The site on this response regulator, from an unclassified Caballeronia, posed a problem of covering nonpolar surface while accommodating the charges around it. A helix bearing aliphatic side chains and a methionine lay beside a loop containing proline and phenylalanine, with acidic residues and a lysine along the rim. All structures and binding effects described here were inferred by computation, not observed experimentally.

Target sequence: MPKILLVDDELAIVEVLSMILDDAKYETRVALDGIAALAIVDGWLPDVIISDWQMPKMNGEELLNHLKSNDRLRNIPVIAISATPPVSELRLVALLQKPFAVEKLLRLISKTVG

Starting minibinder, 93 residues: MDELDRLLDEVLADSDDEVRRYIRRIRDAVRDIADEFDADPDRVSPAELFRRIFDVVGELFGDPDDPDEQRDEEIVWRAILRIFLRLYRERRR

Predicted complex (target, then binder):
Amino acid sequence: MPKILLVDDELAIVEVLSMILDDAKYETRVALDGIAALAIVDGWLPDVIISDWQMPKMNGEELLNHLKSNDRLRNIPVIAISATPPVSELRLVALLQKPFAVEKLLRLISKTVG
Amino acid sequence: MDELDRLLDEVLADSDDEVRRYIRRIRDAVRDIADEFDADPDRVSPAELFRRIFDVVGELFGDPDDPDEQRDEEIVWRAILRIFLRLYRERRR
């Protein structure tokens, strides 16, 4: 089962996407901010991270910078979700602008994990 | 469906007349989706339910690639999520 870490501070999106990803037979864990996401990846290595870009405490760009600075984590693909295009020099596997079609997310995950 | 009507009325309260007309069309389309789900709950996957709601709501709030037709994406996104959760929770036991 591919492992997905879903990072978003909006409970409704976490709940909806978790239902969809669980039905698609992915092993999904959830973090409500970047700090919680880093705690999870300390003991659980996801195959892909799906992260909202604007979050309290630690946003998606800060999370990505932390991942890139760690040799164990820097190659984990990140799919970013944003209401507006982020202004960042960081490499992302893909960017999904809200609102997005769930089929597009599922195709990106499948392409990424293989 | 009284709570779905209340949700849609909340969106209307913050909307101009053009959006209010589209909300009524959304209500009709969402009721059609709900009726199909009631008839055969196992036929519609969570991803398919989301897709149907997304198509209805997204189509009525404009083309995201056309800045002249864009609405507040936060409102659109929350409407899609709220409608999905309302319908999905009523069908899961």

The binder presented its third and fourth helices to this surface. From helix 3, F50 lay against target V16, I20 and V102, and F54 covered target P99, F100 and A101. From helix 4, W77 spanned the target's helix and loop, L81 and L85 followed the target helix, and R78 and R89 formed salt bridges with target E10 and E15, respectively. Each candidate was built on the best design so far, called the incumbent, and compared with it. Substitutions always refer to the binder.

## Candidate 1: F50Y/E73R

With F50Y/E73R, the modelled interface improved, and this candidate became the incumbent. Y50 kept the phenylalanine's contacts, added target L17 and F100, and formed a hydrogen bond to the F100 backbone. On helix 4, R73 rested against target P99 as the glutamate had, while binder Q70 gained a hydrogen bond to the backbone of target K98. Tyrosine plausibly suited a nonpolar pocket edged by exposed backbone, although its effect was not separated from that of E73R.

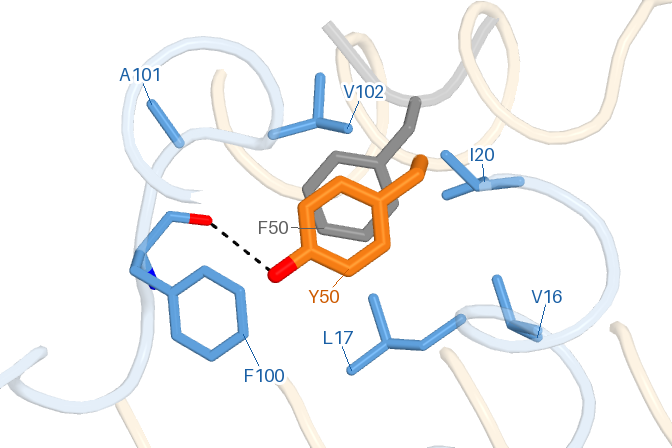
F50Y among target V16, L17, I20, F100 and V102, with the old side chain in gray, the new one in orange and target residues in blue. These views use one predicted model apiece and draw its polar contacts as dashes; the text counts only contacts that most of the models share.

## Candidate 2: Q70N/L81T/Y88L

Q70N/L81T/Y88L was predicted to destabilize the complex severely and was discarded. In the incumbent's helix 4, Q70 had engaged target Q97 and K98, L81 had grazed target A12, I13 and V16, and Y88 had covered target M19. The candidate could not be placed reliably on the target, so its contacts were unknown. A shorter amide and less nonpolar bulk may have loosened the helix at several points.

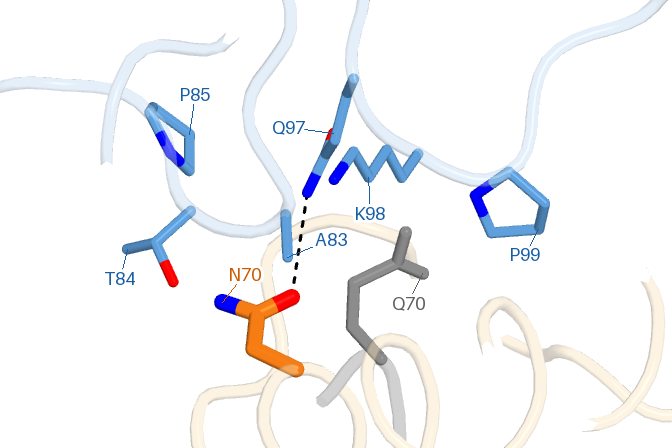
Q70N near target Q97, K98 and P99.

## Candidate 3: E74N/L81F

E74N/L81F left the modelled interface about as good as before, and the incumbent stood. N74 gave up the glutamate's contact with target K98 and only brushed target A83. F81 pressed more fully against target A12, I13 and V16 and reached L17, but binder Y50 lost its packing against target V16 and F100. Gains and losses may have cancelled.

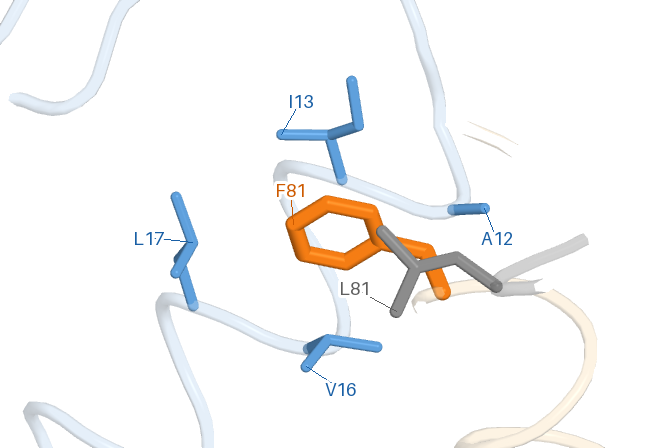
L81F beside target A12, I13, V16 and L17.

## Candidate 4: P46K/A47V/L81V

The modelled interface deteriorated with P46K/A47V/L81V, which was not kept. P46, on helix 3, had rested on target M19 and I20, whereas K46 found no lasting partner. V47 spread from target I20 to M19 and D23, and V81 met only target I13. The binder shifted, and Y50 lost target I20 and F100, including the hydrogen bond. That displacement was a likely cost, though it could not be assigned to one substitution.

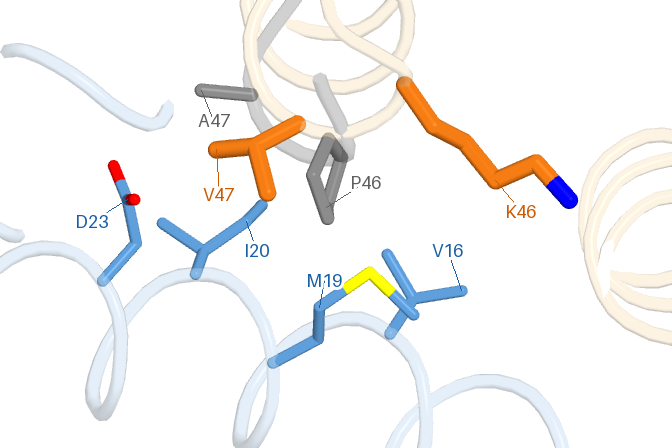
A47V and P46K near target V16, M19, I20 and D23.

## Candidate 5: E74N/W77F/R78L

E74N/W77F/R78L was predicted to stabilize the complex, and all three helix 4 substitutions were carried forward. N74 lay against target K98 and P99 instead of A83 and K98. The smaller F77 retained target P99 but released I13 and K98. R78 had formed a salt bridge with target E10 while sitting near the like charge of target K98; L78 instead packed against target E10 and I13. Binder L81 also settled onto target A12 and V16.

Relief of charge repulsion and a closer nonpolar fit may have outweighed the lost salt bridge. E74N had already appeared in neutral candidate 3, but neither combination isolated it.

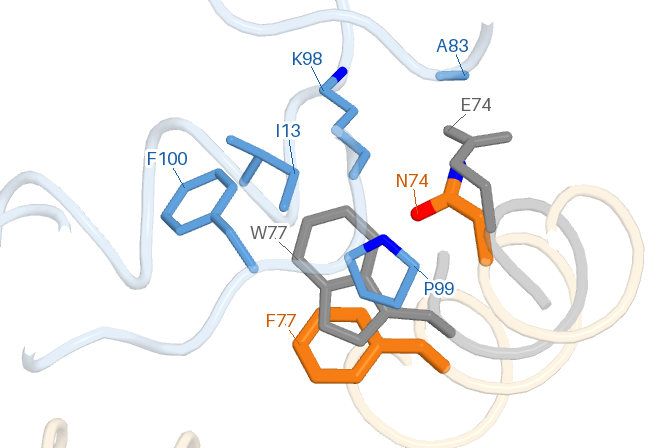
W77F and E74N with target I13, A83, K98, P99 and F100.

## Candidate 6: F54L/N74D/R92L

Predicted stability was essentially unchanged by F54L/N74D/R92L, so the incumbent remained. L54 held target P99 and A101 but no longer reached F100. D74 exchanged contact with target P99 for a salt bridge with K98, and L92 made fuller contact with target M19 than the arginine had. These additions at the rim may have offset thinner coverage of the loop.

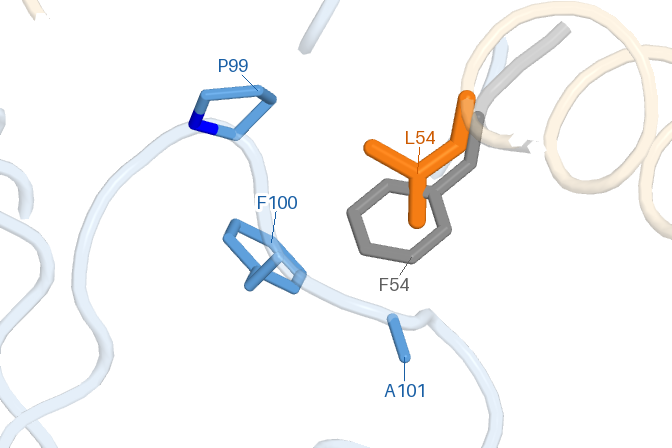
F54L against target P99, F100 and A101.

## Candidate 7: L81F/F84L

L81F/F84L caused the modelled interface to deteriorate and was dropped. F81 added target I13 to the leucine's contacts with A12 and V16, while binder position 84 had no persistent partner before or after. Binder Y50, however, lost its packing against target I20 and F100. The larger ring at 81 may have gained local contact at the expense of the neighbouring pocket.

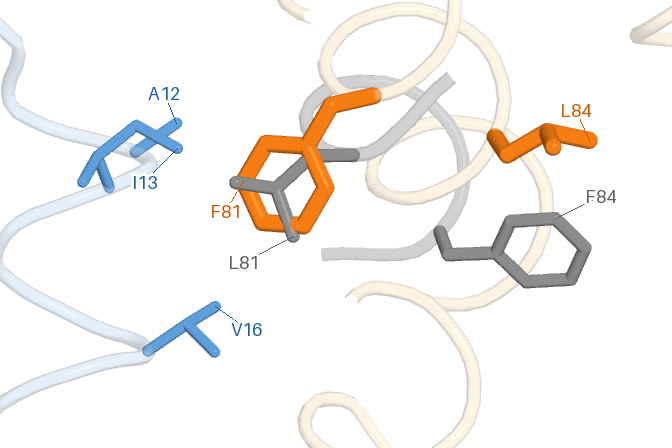
L81F and F84L with target A12, I13 and V16.

## Candidate 8: I53L/F54L

The helix 3 pair I53L/F54L was predicted to destabilize the complex and was set aside. Leucine at 54 again fell short of target F100, and binder Y50 lost target L17, although binder Y88 regained target M19. Position 53 did not engage the target with either side chain, so any effect of its altered branching was presumably indirect.

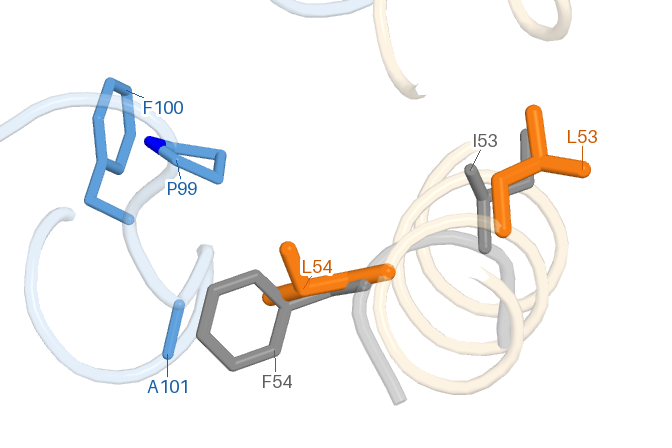
F54L and I53L near target P99, F100 and A101.

## Candidate 9: E18R/R93Q

E18R/R93Q made no appreciable difference to the modelled interface and was not adopted. Binder position 18 lay in helix 2 and position 93 at the C-terminus, and neither held a target contact before or after. The result was consistent with tolerance of charge changes away from the binding face.

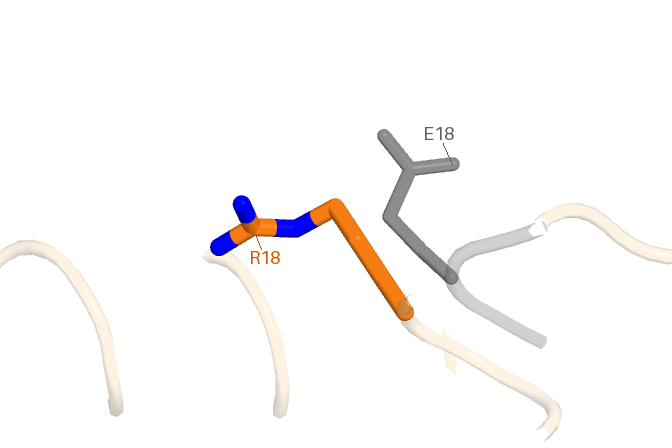
E18R, with no target residue close enough to be drawn.

## Candidate 10: I53L/R91A

Under I53L/R91A the modelled interface deteriorated, leaving the incumbent in place. Neither position had a regular target partner in either form, and the only contact lost was between binder L81 and target V16. The contacts explained little. I53L had now appeared in two unfavorable candidates, which cast suspicion on it without isolating it.

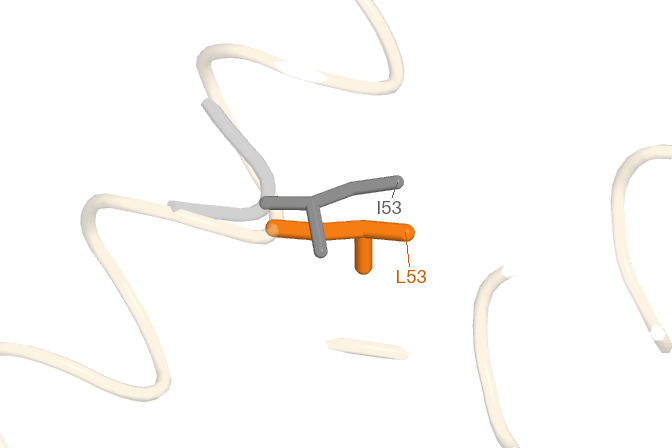
I53L, with no target residue near enough to show.

## Candidate 11: F54L/D68E/L81F

A large destabilization of the complex was predicted for F54L/D68E/L81F, and it was rejected. L54 lost target F100, F81 added target I13, and position 68 on helix 4 stayed out of the interface. Binder Y50 no longer lay against target L17, I20 or F100. Weakening both aromatic contacts of helix 3 together could account for the size of the loss.

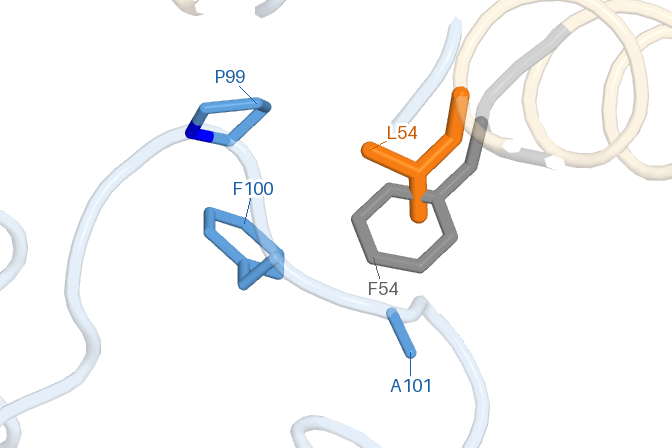
F54L beside target loop residues P99, F100 and A101.

## Candidate 12: Y50M/R73Y

Y50M/R73Y was predicted to destabilize the complex and was not retained. Methionine reached the same pocket residues as tyrosine but lacked its hydrogen bond to the backbone of target F100. Y73 touched target P99 just as arginine had. The cost could have come from replacing a rigid ring with a flexible chain, from the missing hydrogen bond, or from position 73.

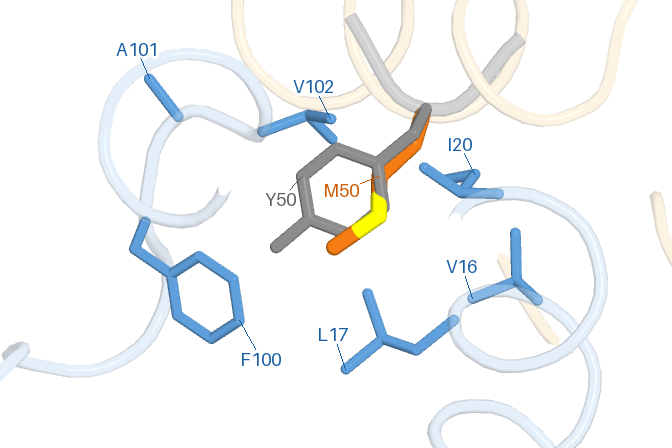
Y50M among target V16, L17, I20, F100 and V102.

## Candidate 13: F54L/L81F/L87I

The modelled interface deteriorated sharply with F54L/L81F/L87I, and the incumbent held. Position 87 on helix 4 made no sustained target contact in either form. As in candidate 11, L54 lost target F100, F81 gained target I13, and binder Y50 lost its packing against target L17, I20 and F100. The recurrence with a different third substitution pointed to the shared F54L/L81F pair.

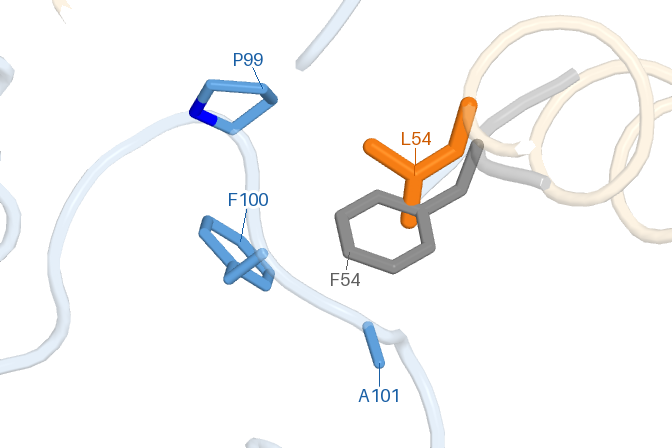
F54L alongside target P99, F100 and A101.

## Candidate 14: P46N/N74E

P46N/N74E was expected to destabilize the complex and was passed over. N46 replaced the proline's contact with target M19 by a hydrogen bond to target D23. E74 left target K98 and P99 for A83, without forming the salt bridge that aspartate had made. A hydrogen bond at the rim competes with water and may have been poor compensation for the packing lost.

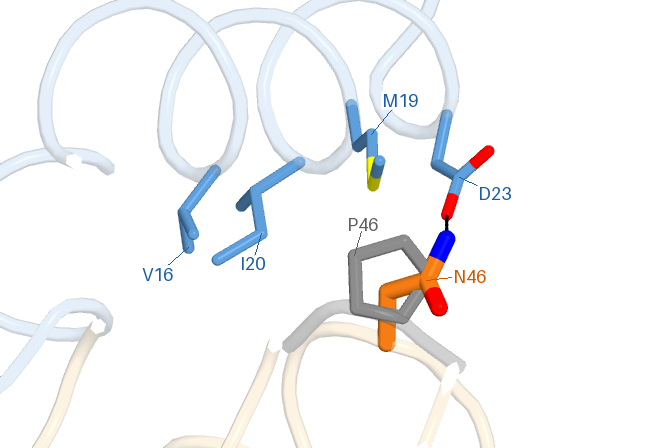
P46N near target V16, M19, I20 and D23.

## Candidate 15: L12E/Y50F

With L12E/Y50F the modelled interface held about level, and the incumbent was kept. Binder position 12, in helix 1, remained outside the interface. F50 preserved all of the tyrosine's packing while losing the hydrogen bond to target F100. This suggested that, in this background, filling the pocket with a ring mattered more than the hydroxyl.

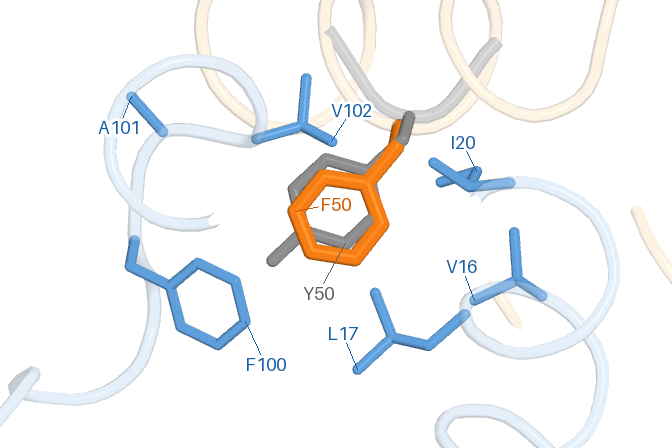
Y50F surrounded by target V16, L17, I20, F100 and V102.

## Candidate 16: N74H/R89E

N74H/R89E was predicted neither to stabilize nor to destabilize the complex appreciably, and it was not carried forward. H74 kept target K98 and P99 and added packing and a hydrogen bond with target E10. The charge reversal at 89 removed the salt bridge to target E15, and binder R82 lost its bridge to target E10. Either the histidine compensated, or those bridges contributed little.

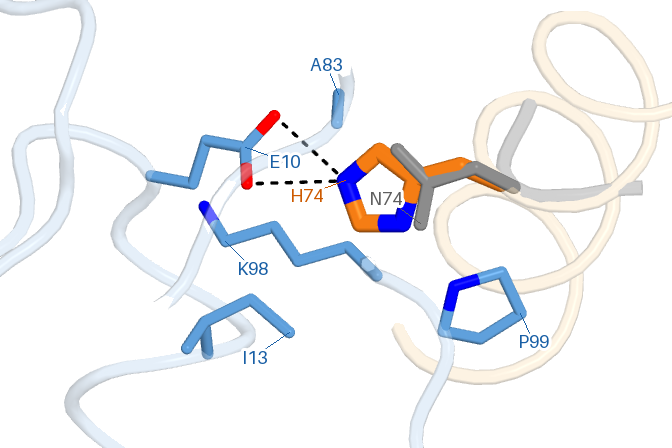
N74H with target E10, I13, A83, K98 and P99.

## Candidate 17: M1S/R93Q

M1S/R93Q improved the modelled interface and gave a new incumbent. The substitutions lay at opposite ends of the binder, where neither old nor new side chains engaged the target, so the contacts did not explain the gain. R93Q had been neutral alongside E18R, which hinted at a role for M1S without establishing one.

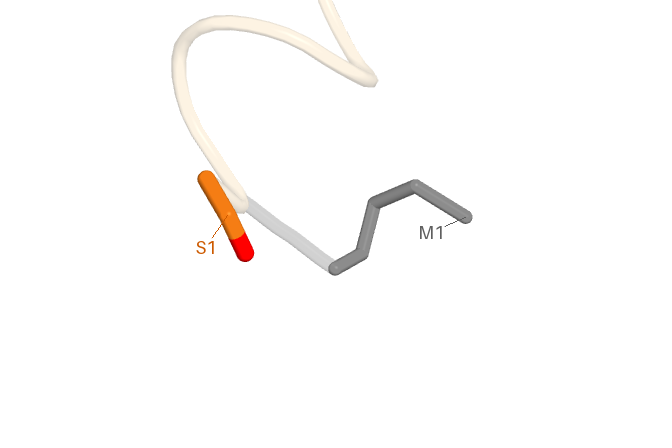
M1S, with the old binder laid onto the new pose and no target residue close enough to be drawn.

## Candidate 18: G58N/L81F/F84L

G58N/L81F/F84L was predicted to destabilize the complex and was discarded. Binder positions 58 and 84 stayed clear of the target. F81 once more added target I13, while binder Y50 lost packing against target L17, I20 and F100. Every unfavorable candidate containing L81F had separated Y50 from target I20, whereas neutral candidate 3 had not, so the cost of the ring seemed to depend on its surroundings.

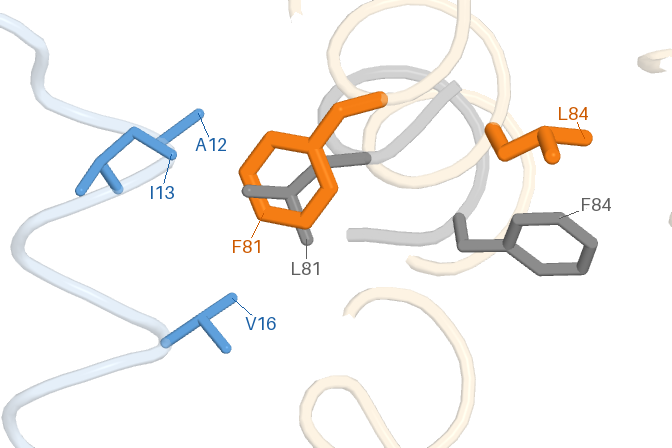
L81F and F84L near target A12, I13 and V16.

## Candidate 19: Y50F/F54K

The modelled interface deteriorated with Y50F/F54K, and the incumbent stayed. F50 kept its pocket contacts without the hydrogen bond. K54 still lay along target P99, F100 and A101, while binder N74 lost target P99. Since Y50F had been tolerated in candidate 15, the likelier cause was lysine, which brought a charge and a flexible chain to a nonpolar patch.

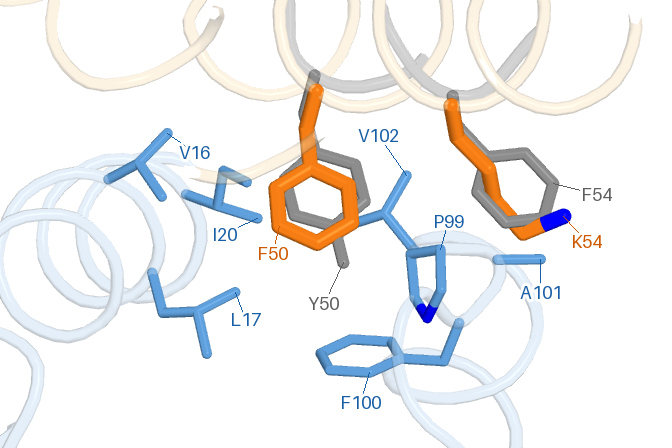
Y50F and F54K with target V16, L17, I20 and P99 through V102.

## The resulting design

Candidate 17 was the best design overall, carrying M1S/F50Y/E73R/E74N/W77F/R78L/R93Q. Its interface was modelled with confidence and was greatly improved over that of the starting design.

Final sequence: SDELDRLLDEVLADSDDEVRRYIRRIRDAVRDIADEFDADPDRVSPAELYRRIFDVVGELFGDPDDPDEQRDRNIVFLAILRIFLRLYRERRQ

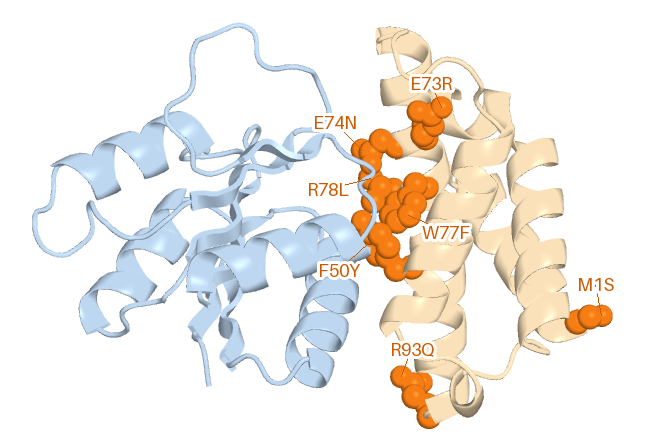
The whole final complex, with the target in pale blue, the binder in pale orange and side chains that differ from the start as orange spheres.

## What the predictions favored

The predictions favored aromatic side chains at binder positions 50 and 54. Position 50 filled the pocket formed by target V16, L17, I20, F100 and V102, where tyrosine added a backbone hydrogen bond but phenylalanine appeared comparable. F54 covered target P99, F100 and A101. Leucine there was tolerated only in a candidate that added rim contacts, and lysine appeared unsuitable. Nearby, compact P46 and A47 met target M19 and I20.

On helix 4, the favored combination placed R73, N74 and F77 around target P99 and leucines at 78, 81 and 85 along the target helix, with Q70 against target Q97. Position 74 accepted several polar side chains. Binder R51, R82 and R89 paired with target E103, E10 and E15, respectively, although the latter two bridges seemed replaceable.

The predictions argued against changes that dislodged Y50, above all F54L combined with L81F. Candidates with threonine or valine at 81, leucine at 53, or a replacement for P46 also fared poorly, though always in company with other substitutions. Across the series, the models favored keeping the aromatic residues of helix 3 seated, with moderately sized nonpolar side chains beside them on helix 4.